The target is a PAS domain-containing protein from Rhodospirillales.

Target sequence (residues unprefixed): MATYGTIHDIDNHLTGLRARRVWEYWRGQAGSAPTPSWDNFKLIDVYQDAPIMLVLDVLSRPGVTDFRYRFVGTTIVQNRWKLEVPDHTGLTFYEVSHQYDFQEVKESYDRCVSAGHPILLQRNFETYDASGTHERLILPLLEASGDVDKLIVVVERLKERKTSRPADPTLF

Starting antibody Fv (heavy chain H: and light chain L:, each numbered sequentially): VH: EVKLEESGGGLVQPGGSMKLSCVASRFNFESAQMNWVRQSPEKGLEWVAQINNIVYDLATHYAESVKGRFTISRDDSKSSVYLQMNNLRAEDTGIYYCTGDDFENWGQGTLVTVSA VL: DIVMTQAAPSVPVTPGESVSISCRSSKSLTYGNLSAALYWFLQRPGQSPQLLIYRSSNRESGVPDRFSGSGSGTAFTLRISRVEAEDVGVYYCMQRYEYPLTFGAGTKLELK

Modelled complex:
């Protein structure tokens, strides 16, 4: 697991093409500011990448930080959450991620909120018939007060199959 | 500071048609599910229709009482949602609210009166 | 369709006291261990509904902490501690578990 927390390091290490389009869009929407607002971030402008994206509200309470899912991309719902309810908005990070125990993800969300800058998490993986990278790009959005109000998260899995044998479907 | 503004209500005869509009401002409209909810003294609050965002293929859902007569639509370039109402009945009388972003934002409502 | 029942059509209260408003559903609103798809709204006189609580117990941004929601399955409660004059209005529960979305009939909170 690698973690990058600067514009320079994220530019140099981000490998996913969809995440890179969202990254460049996010940077462009800031104008002269270091970080854009939710009003300046138009999901329609990154429509082709939205299936692997999340929008999280920051739930700021003394002693407890959680995140509300405002938007969950269709690929995430179908392939990762596998929920069979008609509407999954308003679920919280602790509620959903409890099943997957993503301590590193929680810490990175918290750091993005407190520091006000992007975070990139990367994990390489190797299987019998494939190698790849799992990327989680975490982008803050500000409210008028200057506090981080929302996070944009892009979750991209990059896989290269080895040349000689069938894929293991359980990896997906 | 978010504003949803409904328009298009008024008096209409049974069997008639009417189109309601709702314009959003200072709101990330294109990411939101949008709903119409109506209110009458007899029925209270009643959900009418929903349209999802483009990522969910603009999927629509309707209350059974309006299915086949009402059509919800949206135009993201105008930050607007619409409700086309056909074959109106007296029981369709009420205040129609536009609401979205997980029911966090509501307009002030527009009155529809269906009366002979 | 899921029927939402608010048994009390009105509840009188003295300012400064606490009150609870009940809502029951004809079907469980809870999927597995996930929070129930149950929402609470306040409609003040002459105003549009305002979201107070989403998914059973989560307070919407800007809503005072004297409002709290609880419950799971088919039984839900909105509690208002230290009621203020501005809390007067009609409280509605709504389920978002399945289509069609359905509301309760409302419970009017009145000051004595």
């Amino acid at each position: 697991m690698a973690t990058y927390g600067t514009i320079h390091d994220i530019d140099n290490h981000l490998t996913g093409l969809r995440a890179r389009r969202v990254w460049e869009y996010w940077r462009g929407q800031a104008g002269s500011a270091p970080t854009p607002s939710w009003d300046n971030f138009k999901l329609i402008d990154v429509y082709q990448d939205a299936p692997i994206m999340l929008v999280l509200d920051v739930l700021s309470r003394p002693g407890v930080t959680d995140f509300r899912y405002r938007f969950v991309g269709t690929t995430i719902v179908q392939n990762r959450w596998k929920l069979e309810v008609p509407d999954h908005t308003g679920l919280t990070f602790y509620e959903v991620s409890h099943q997957y125990d993503f301590q590193e993800v929680k810490e990175s969300y918290d750091r993005c909120v407190s520091a006000g800058h992007p975070i990139l998490l990367q994990r390489n993986f190797e299987t019998y018939d494939a190698s790849g990278t799992h990327e989680r790009l975490i982008l803050p959005l500000l409210e008028a007060s200057g506090d981080v109000d929302k996070l944009i998260v892009v979750v991209e899995r990059l896989k290269e199959r080895k040349t000689s044998r069938p894929a293991d479907p359980t990896l997906f | 500071e978010v504003k949803l503004e409904e328009s298009g209500g008024g008096l209409v005869q049974p069997g008639g048609s009417m189109k309601l509009s709702c314009v959003a401002s200072r709101f990330n409209f294109e990411s939101a599910q949008m709903n119409w909810v109506r209110q009458s003294p007899e029925k209270g609050l009643e959900w009418v229709a929903q349209i999802n965002n483009i990522v969910y293929d603009l999927a629509t859902h309707y209350a059974e009482s309006v299915k086949g007569r009402f059509t919800i639509s949206r135009d993201d370039s105008k930050s607007s949602v619409y409700l086309q109402m056909n074959n109106l009945r007296a029981e369709d009388t009420g205040i129609y609210y536009c609401t979205g972003d997980d029911f966090e934002n509501w307009g002030q409502g527009t009155l529809v009166t269906v009366s002979a | 369709d899921i029927v939402m029942t608010q048994a009390a059509p009105s509840v009188p209260v003295t300012p400064g006291e606490s009150v609870s408003i009940s809502c029951r559903s004809s079907k469980s609103l809870t999927y597995g261990n996930l929070s129930a798809a149950l929402y609470w709204f306040l409609q003040r006189p002459g105003q549009s509904p305002q979201l107070l609580i989403y998914r059973s117990s989560n307070r919407e941004s800007g809503v005072p902490d004297r409002f709290s929601g609880s419950g799971s399955g088919t039984a839900f409660t909105l509690r208002i501690s230290r009621v203020e004059a501005e809390d007067v209005g009609v409280y509605y529960c709504m389920q978002r578990y399945e289509y069609p979305l359905t509301f309760g009939a409302g419970t009017k909170l009145e000051l004595k």

All structures and outcomes here are a model's predictions, plausible but never checked by experiment.

## Mutant 1: H:Q33Y, L:E60Q

Problem: True or false: H:Q33Y with L:E60Q boosts affinity.

Solution: False; predicted affinity falls, so the start remains the working design. There, H:Q33 grazes D87 and L:E60 forms a salt bridge with R68. The mutant cannot be placed reliably on the target, and either swap could be responsible.

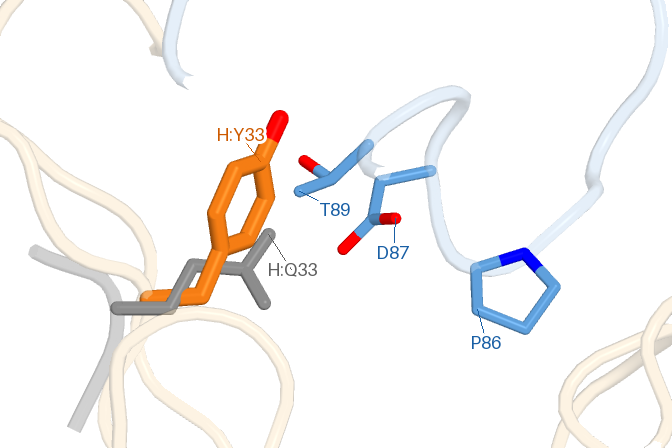
H:Q33Y near P86, D87 and T89, with the old side chain gray, the new one orange and target residues blue. Dashes in these pictures mark polar contacts in a single prediction; only those that persist from model to model count as bonds in the text.

## Mutant 2: H:D102L

Problem: Is the H:D102L mutant a stronger binder than the working design?

Solution: Yes, it is predicted to be stronger, and the swap is kept. Aspartate makes a salt bridge with R68 and a hydrogen bond to T89; leucine rests against both instead. H:E104 loses its own R68 bridge but escapes the like charge of D57, while L:Y31 gains a hydrogen bond to E84. This acidic loop may benefit from trading one charge for nonpolar contact.

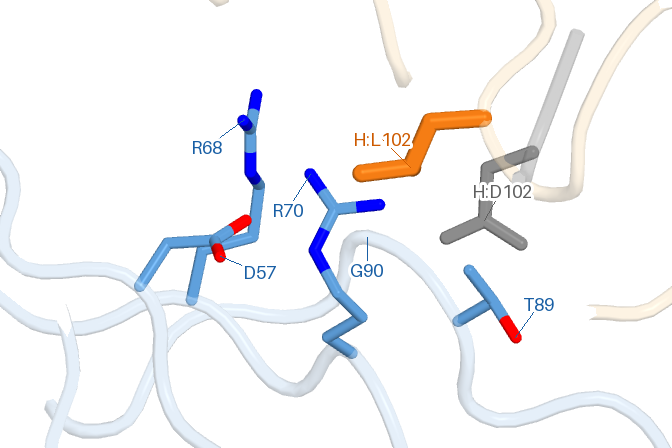
H:D102L among target residues D57, R68, R70 and T89.

## Mutant 3: H:D101L, L:Y31F, L:E60F

Problem: Do H:D101L, L:Y31F and L:E60F make the complex less stable?

Solution: Yes, far less stable in the model. The swaps remove the groups behind three polar links: H:D101 to R70, L:Y31 to E84 and L:E60 to R68. Those losses may add up, but there is no dependable structure to confirm it.

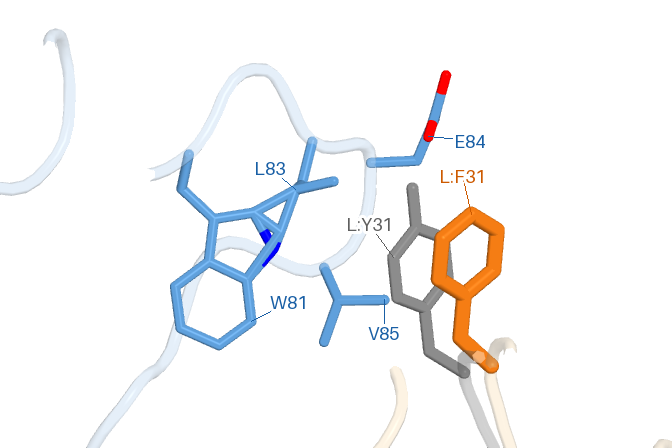
L:Y31F overlaid on the working design's pose, near target L83, E84 and V85.

## Mutant 4: H:D101L, L:Y54K

Problem: Would dropping the H:D101L plus L:Y54K mutant mean missing a better binder?

Solution: No, drop it; predicted binding declines sharply, and the binding geometry is uncertain. In the working design, H:D101 pairs with R70 and L:Y54 lies against R68 and G90. Removing an acid and adding a lysine plausibly makes the binder too positive beside these arginines.

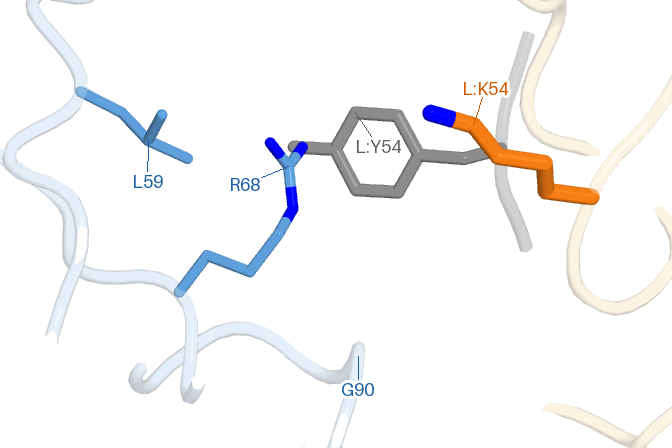
L:Y54K beside target L59, R68 and G90.

## Mutant 5: H:S31E, H:Y56R, L:S35Y

Problem: Does the antibody bind better with H:S31E, H:Y56R and L:S35Y?

Solution: No, it is predicted to bind much worse, with no trustworthy placement. Beforehand, H:S31 touches L43, H:Y56 sits against F71 and T74 while hydrogen bonding to V72's backbone, and L:S35 hydrogen bonds to E95. New charges near nonpolar residues could hurt, as could extra bulk beside E95.

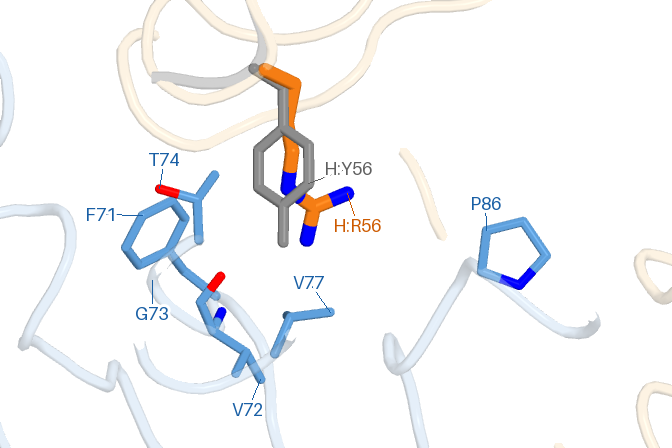
H:Y56R overlaid on the working design's pose, near target F71, V72 and T74.

## Mutant 6: H:V55D

Problem: Should H:V55D be avoided?

Solution: Yes, computed binding drops steeply. Valine nestles against A50 and F71. The mutant's contacts are unresolved, but aspartate would probably have to shed water here with no positive partner to compensate.

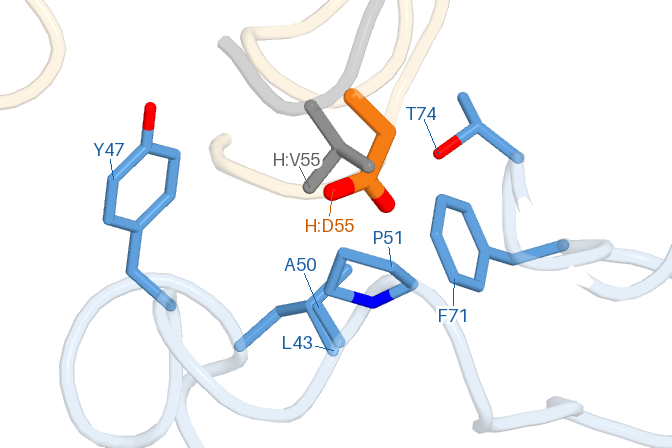
H:V55D overlaid on the working design's pose, near target Y47, A50 and F71.

## Mutant 7: L:E60Q

Problem: True or false: L:E60Q alone raises affinity.

Solution: False; predicted affinity stays about level, and the swap is not kept. The salt bridge to R68 becomes a hydrogen bond, apparently an adequate substitute, while L:Y31 loses its bond to E84. This casts suspicion on H:Q33Y in mutant 1, although the working design has changed since.

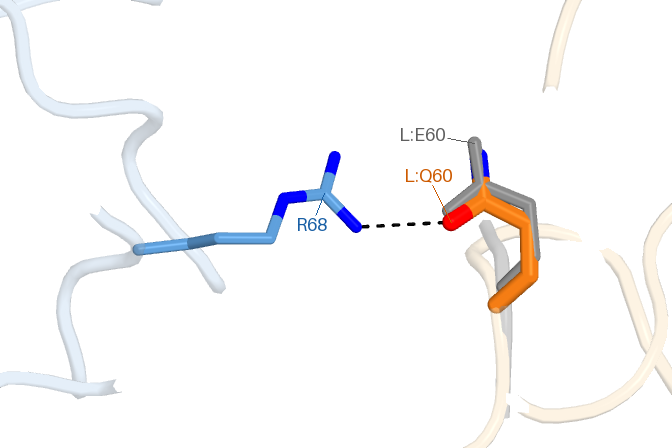
L:E60Q beside target R68.

## Mutant 8: H:E30D, H:Q33R, H:E104D

Problem: Do H:E30D, H:Q33R and H:E104D make a stronger binder than the working design?

Solution: Yes, stronger in the model, and all three carry forward. Where H:E30 only touches I44, the shorter aspartate contacts K42 through I44 and hydrogen bonds to the backbones of L43 and I44. H:R33 turns a glancing contact with D87 into a salt bridge, and H:D104 pairs with R68 as well as R70.

Two other bridges disappear, H:D101 to R70 and L:R96 to D87. The new polar network seems better overall, but no single swap can claim the gain.

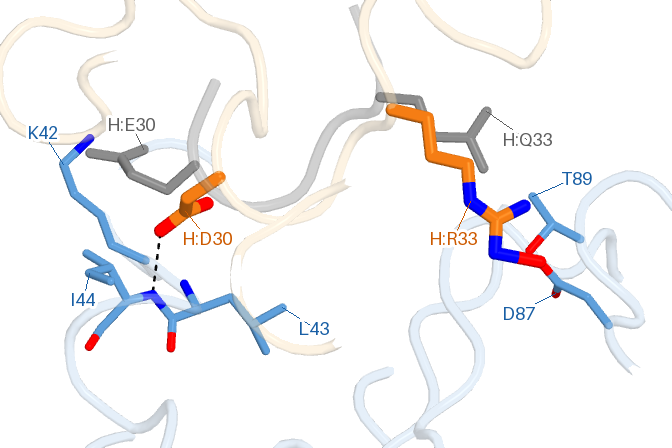
H:E30D and H:Q33R with target K42, L43, I44, D87 and T89.

## Mutant 9: H:R26G

Problem: Does H:R26G make the association less stable?

Solution: Yes, predicted stability falls. Arginine forms a salt bridge with D39, whereas glycine only brushes W38 and D39. H:F27 gains contact with W38, and H:D30 loses its packing against K42. The missing charge pair and a floppier loop are both plausible causes.

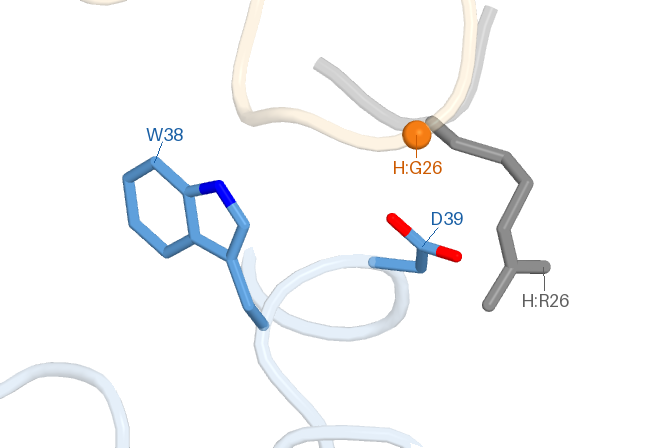
H:R26G beside target W38 and D39.

## Mutant 10: H:V55K

Problem: Would leaving H:V55K off the panel mean overlooking a better binder?

Solution: No; expected binding is far weaker, and no convincing arrangement emerges. Valine contacts A50, P51 and F71. With both charges now faring badly, this patch appears to need a nonpolar partner.

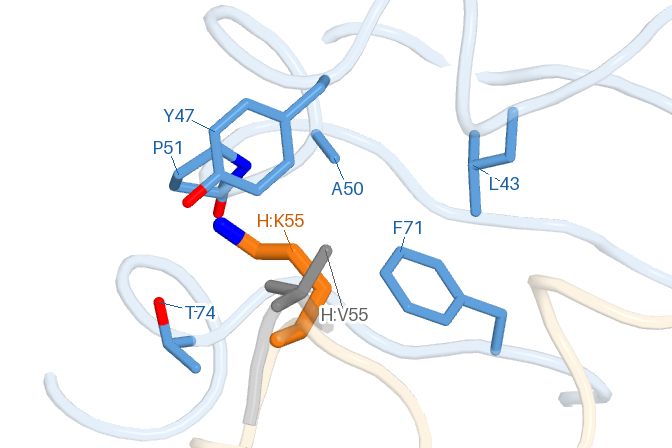
H:V55K near target A50, P51 and F71.

## Mutant 11: H:N28W, H:N53V, L:Y31M

Problem: Does binding improve with H:N28W, H:N53V and L:Y31M?

Solution: No, modelled binding is worse. H:W28 keeps asparagine's W38 contact and adds F41, target V55, L141, K150 and I152, while H:V53 still touches F71. L:M31 stays against E84 and V85 but lacks tyrosine's hydrogen bonds to E84. Elsewhere, H:S31 leaves L43 and L:R96 loses its bond to T89's backbone. These losses may outweigh the added packing, though the swaps cannot be judged separately.

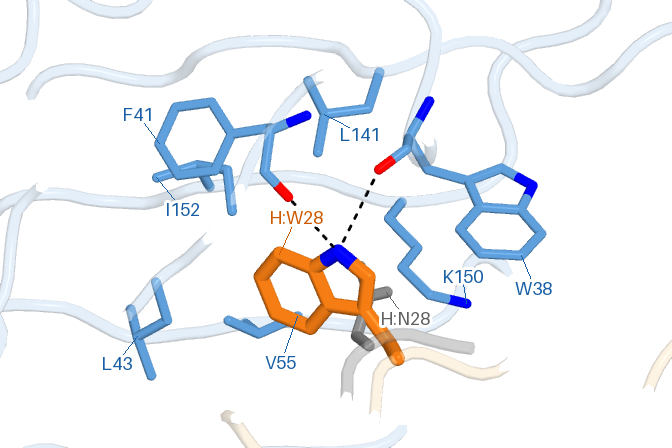
H:N28W among target W38, F41, V55, L141, K150 and I152.

## Mutant 12: H:Y56R, L:R55I, L:R96Q

Problem: Should the combination of H:Y56R, L:R55I and L:R96Q be avoided?

Solution: Yes, predicted binding plunges, leaving the new contacts unknown. In the working design, H:Y56 and L:R96 hydrogen bond to the backbones of V72 and T89 respectively, and L:R55 leans on L91. H:Y56R also appears in mutant 5, making it a suspect, but neither mutant isolates it.

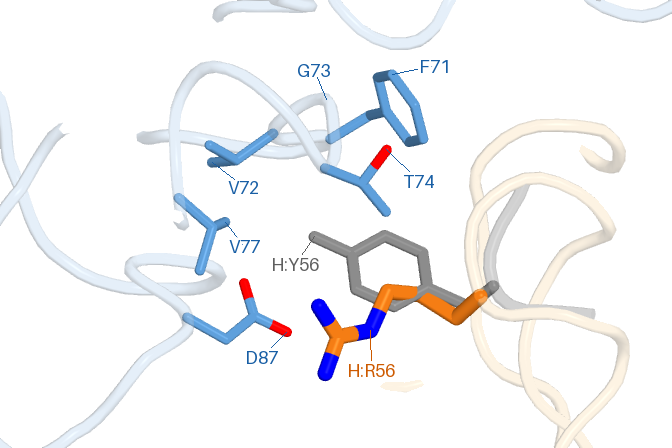
H:Y56R overlaid on the working design's pose, near target V72, T74 and D87.

## Mutant 13: H:S31W, H:D104E

Problem: True or false: H:S31W with H:D104E increases affinity.

Solution: True; predicted affinity rises greatly, and this becomes the working design. Serine touches only L43 and F71. Tryptophan also reaches W38, F41, K42, V46 and target V55, and hydrogen bonds to F41's backbone. H:N53 and H:I54 now meet L43, and H:R33 bonds to T89.

The restored H:E104 keeps the R70 bridge but gives up R68. Filling the largely hydrophobic pocket is the likelier source of the gain, although the two swaps arrive together.

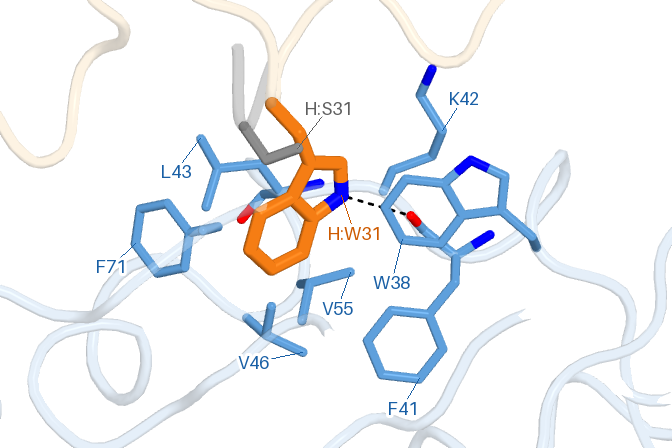
H:S31W among target W38, F41, L43, V46, V55 and F71.

## Mutant 14: H:V55W

Problem: Is the H:V55W mutant a stronger binder than the working design?

Solution: No, it is computed to be weaker. Tryptophan keeps valine's contacts with L43, Y47 and F71 and adds A50 and P51, so contacts alone do not explain the decline. The site may accommodate bulk poorly, though better than it does charge.

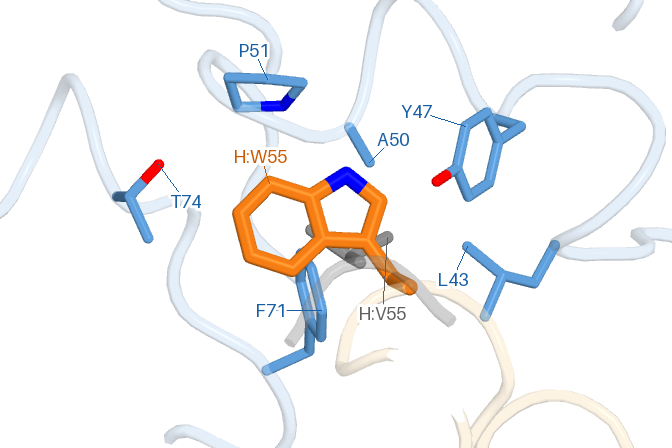
H:V55W against target L43, Y47, A50, P51 and F71.

## Mutant 15: H:W31M, H:V55L

Problem: Do H:W31M and H:V55L destabilize the complex?

Solution: Yes, it is predicted to be less stable. Of tryptophan's partners, methionine retains only L43 and target V55, and it loses the backbone bond to F41. Leucine adds A50 to valine's contacts, while H:N53 and H:I54 lose L43. An underfilled pocket is a reasonable explanation, but the larger leucine may contribute.

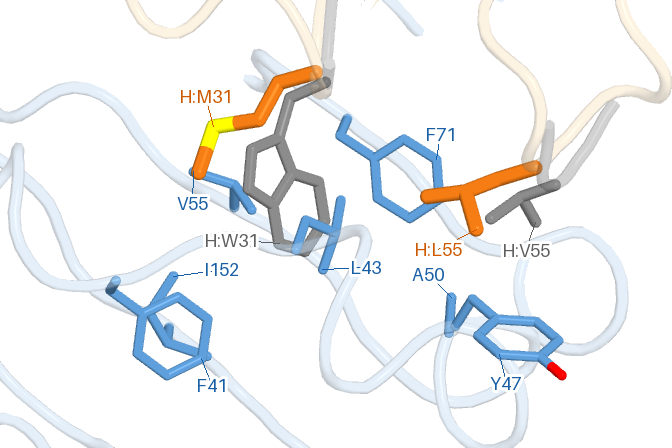
H:W31M and H:V55L with target F41, L43, Y47, A50, V55 and F71.

## What this target wants

The best design is mutant 13, predicted to bind far better than the start. It carries H:E30D, H:S31W, H:Q33R and H:D102L, with the light chain unchanged.

Final sequence: VH: EVKLEESGGGLVQPGGSMKLSCVASRFNFDWARMNWVRQSPEKGLEWVAQINNIVYDLATHYAESVKGRFTISRDDSKSSVYLQMNNLRAEDTGIYYCTGDLFENWGQGTLVTVSA VL: DIVMTQAAPSVPVTPGESVSISCRSSKSLTYGNLSAALYWFLQRPGQSPQLLIYRSSNRESGVPDRFSGSGSGTAFTLRISRVEAEDVGVYYCMQRYEYPLTFGAGTKLELK

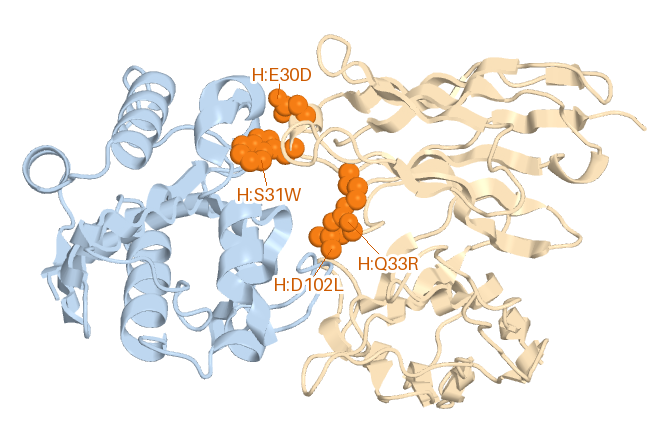
The final complex, with the target pale blue, the binder pale orange and side chains that differ from the start as orange spheres.

Around the target's W38, F41, L43 and F71, the predictions favor hydrophobic side chains of matching size: a large aromatic at H:31 and a compact valine at H:55. Beside them, H:N28, H:D30 and H:Y56 supply hydrogen bonds to the target's backbone.

Elsewhere they favor complementary polar groups: H:E104 facing R70, glutamate or glutamine at L:60 facing R68, arginines at H:33 and L:96 facing D87, and L:S35 bonding to E95. Not every salt bridge earns its place, since leucine outperforms aspartate at H:102.

The predictions argue against charge or great bulk at H:55, and against glycine at H:26. Replacing H:W31, H:Y56, H:D101 or L:Y31 also looks risky, although that evidence comes only from combined swaps.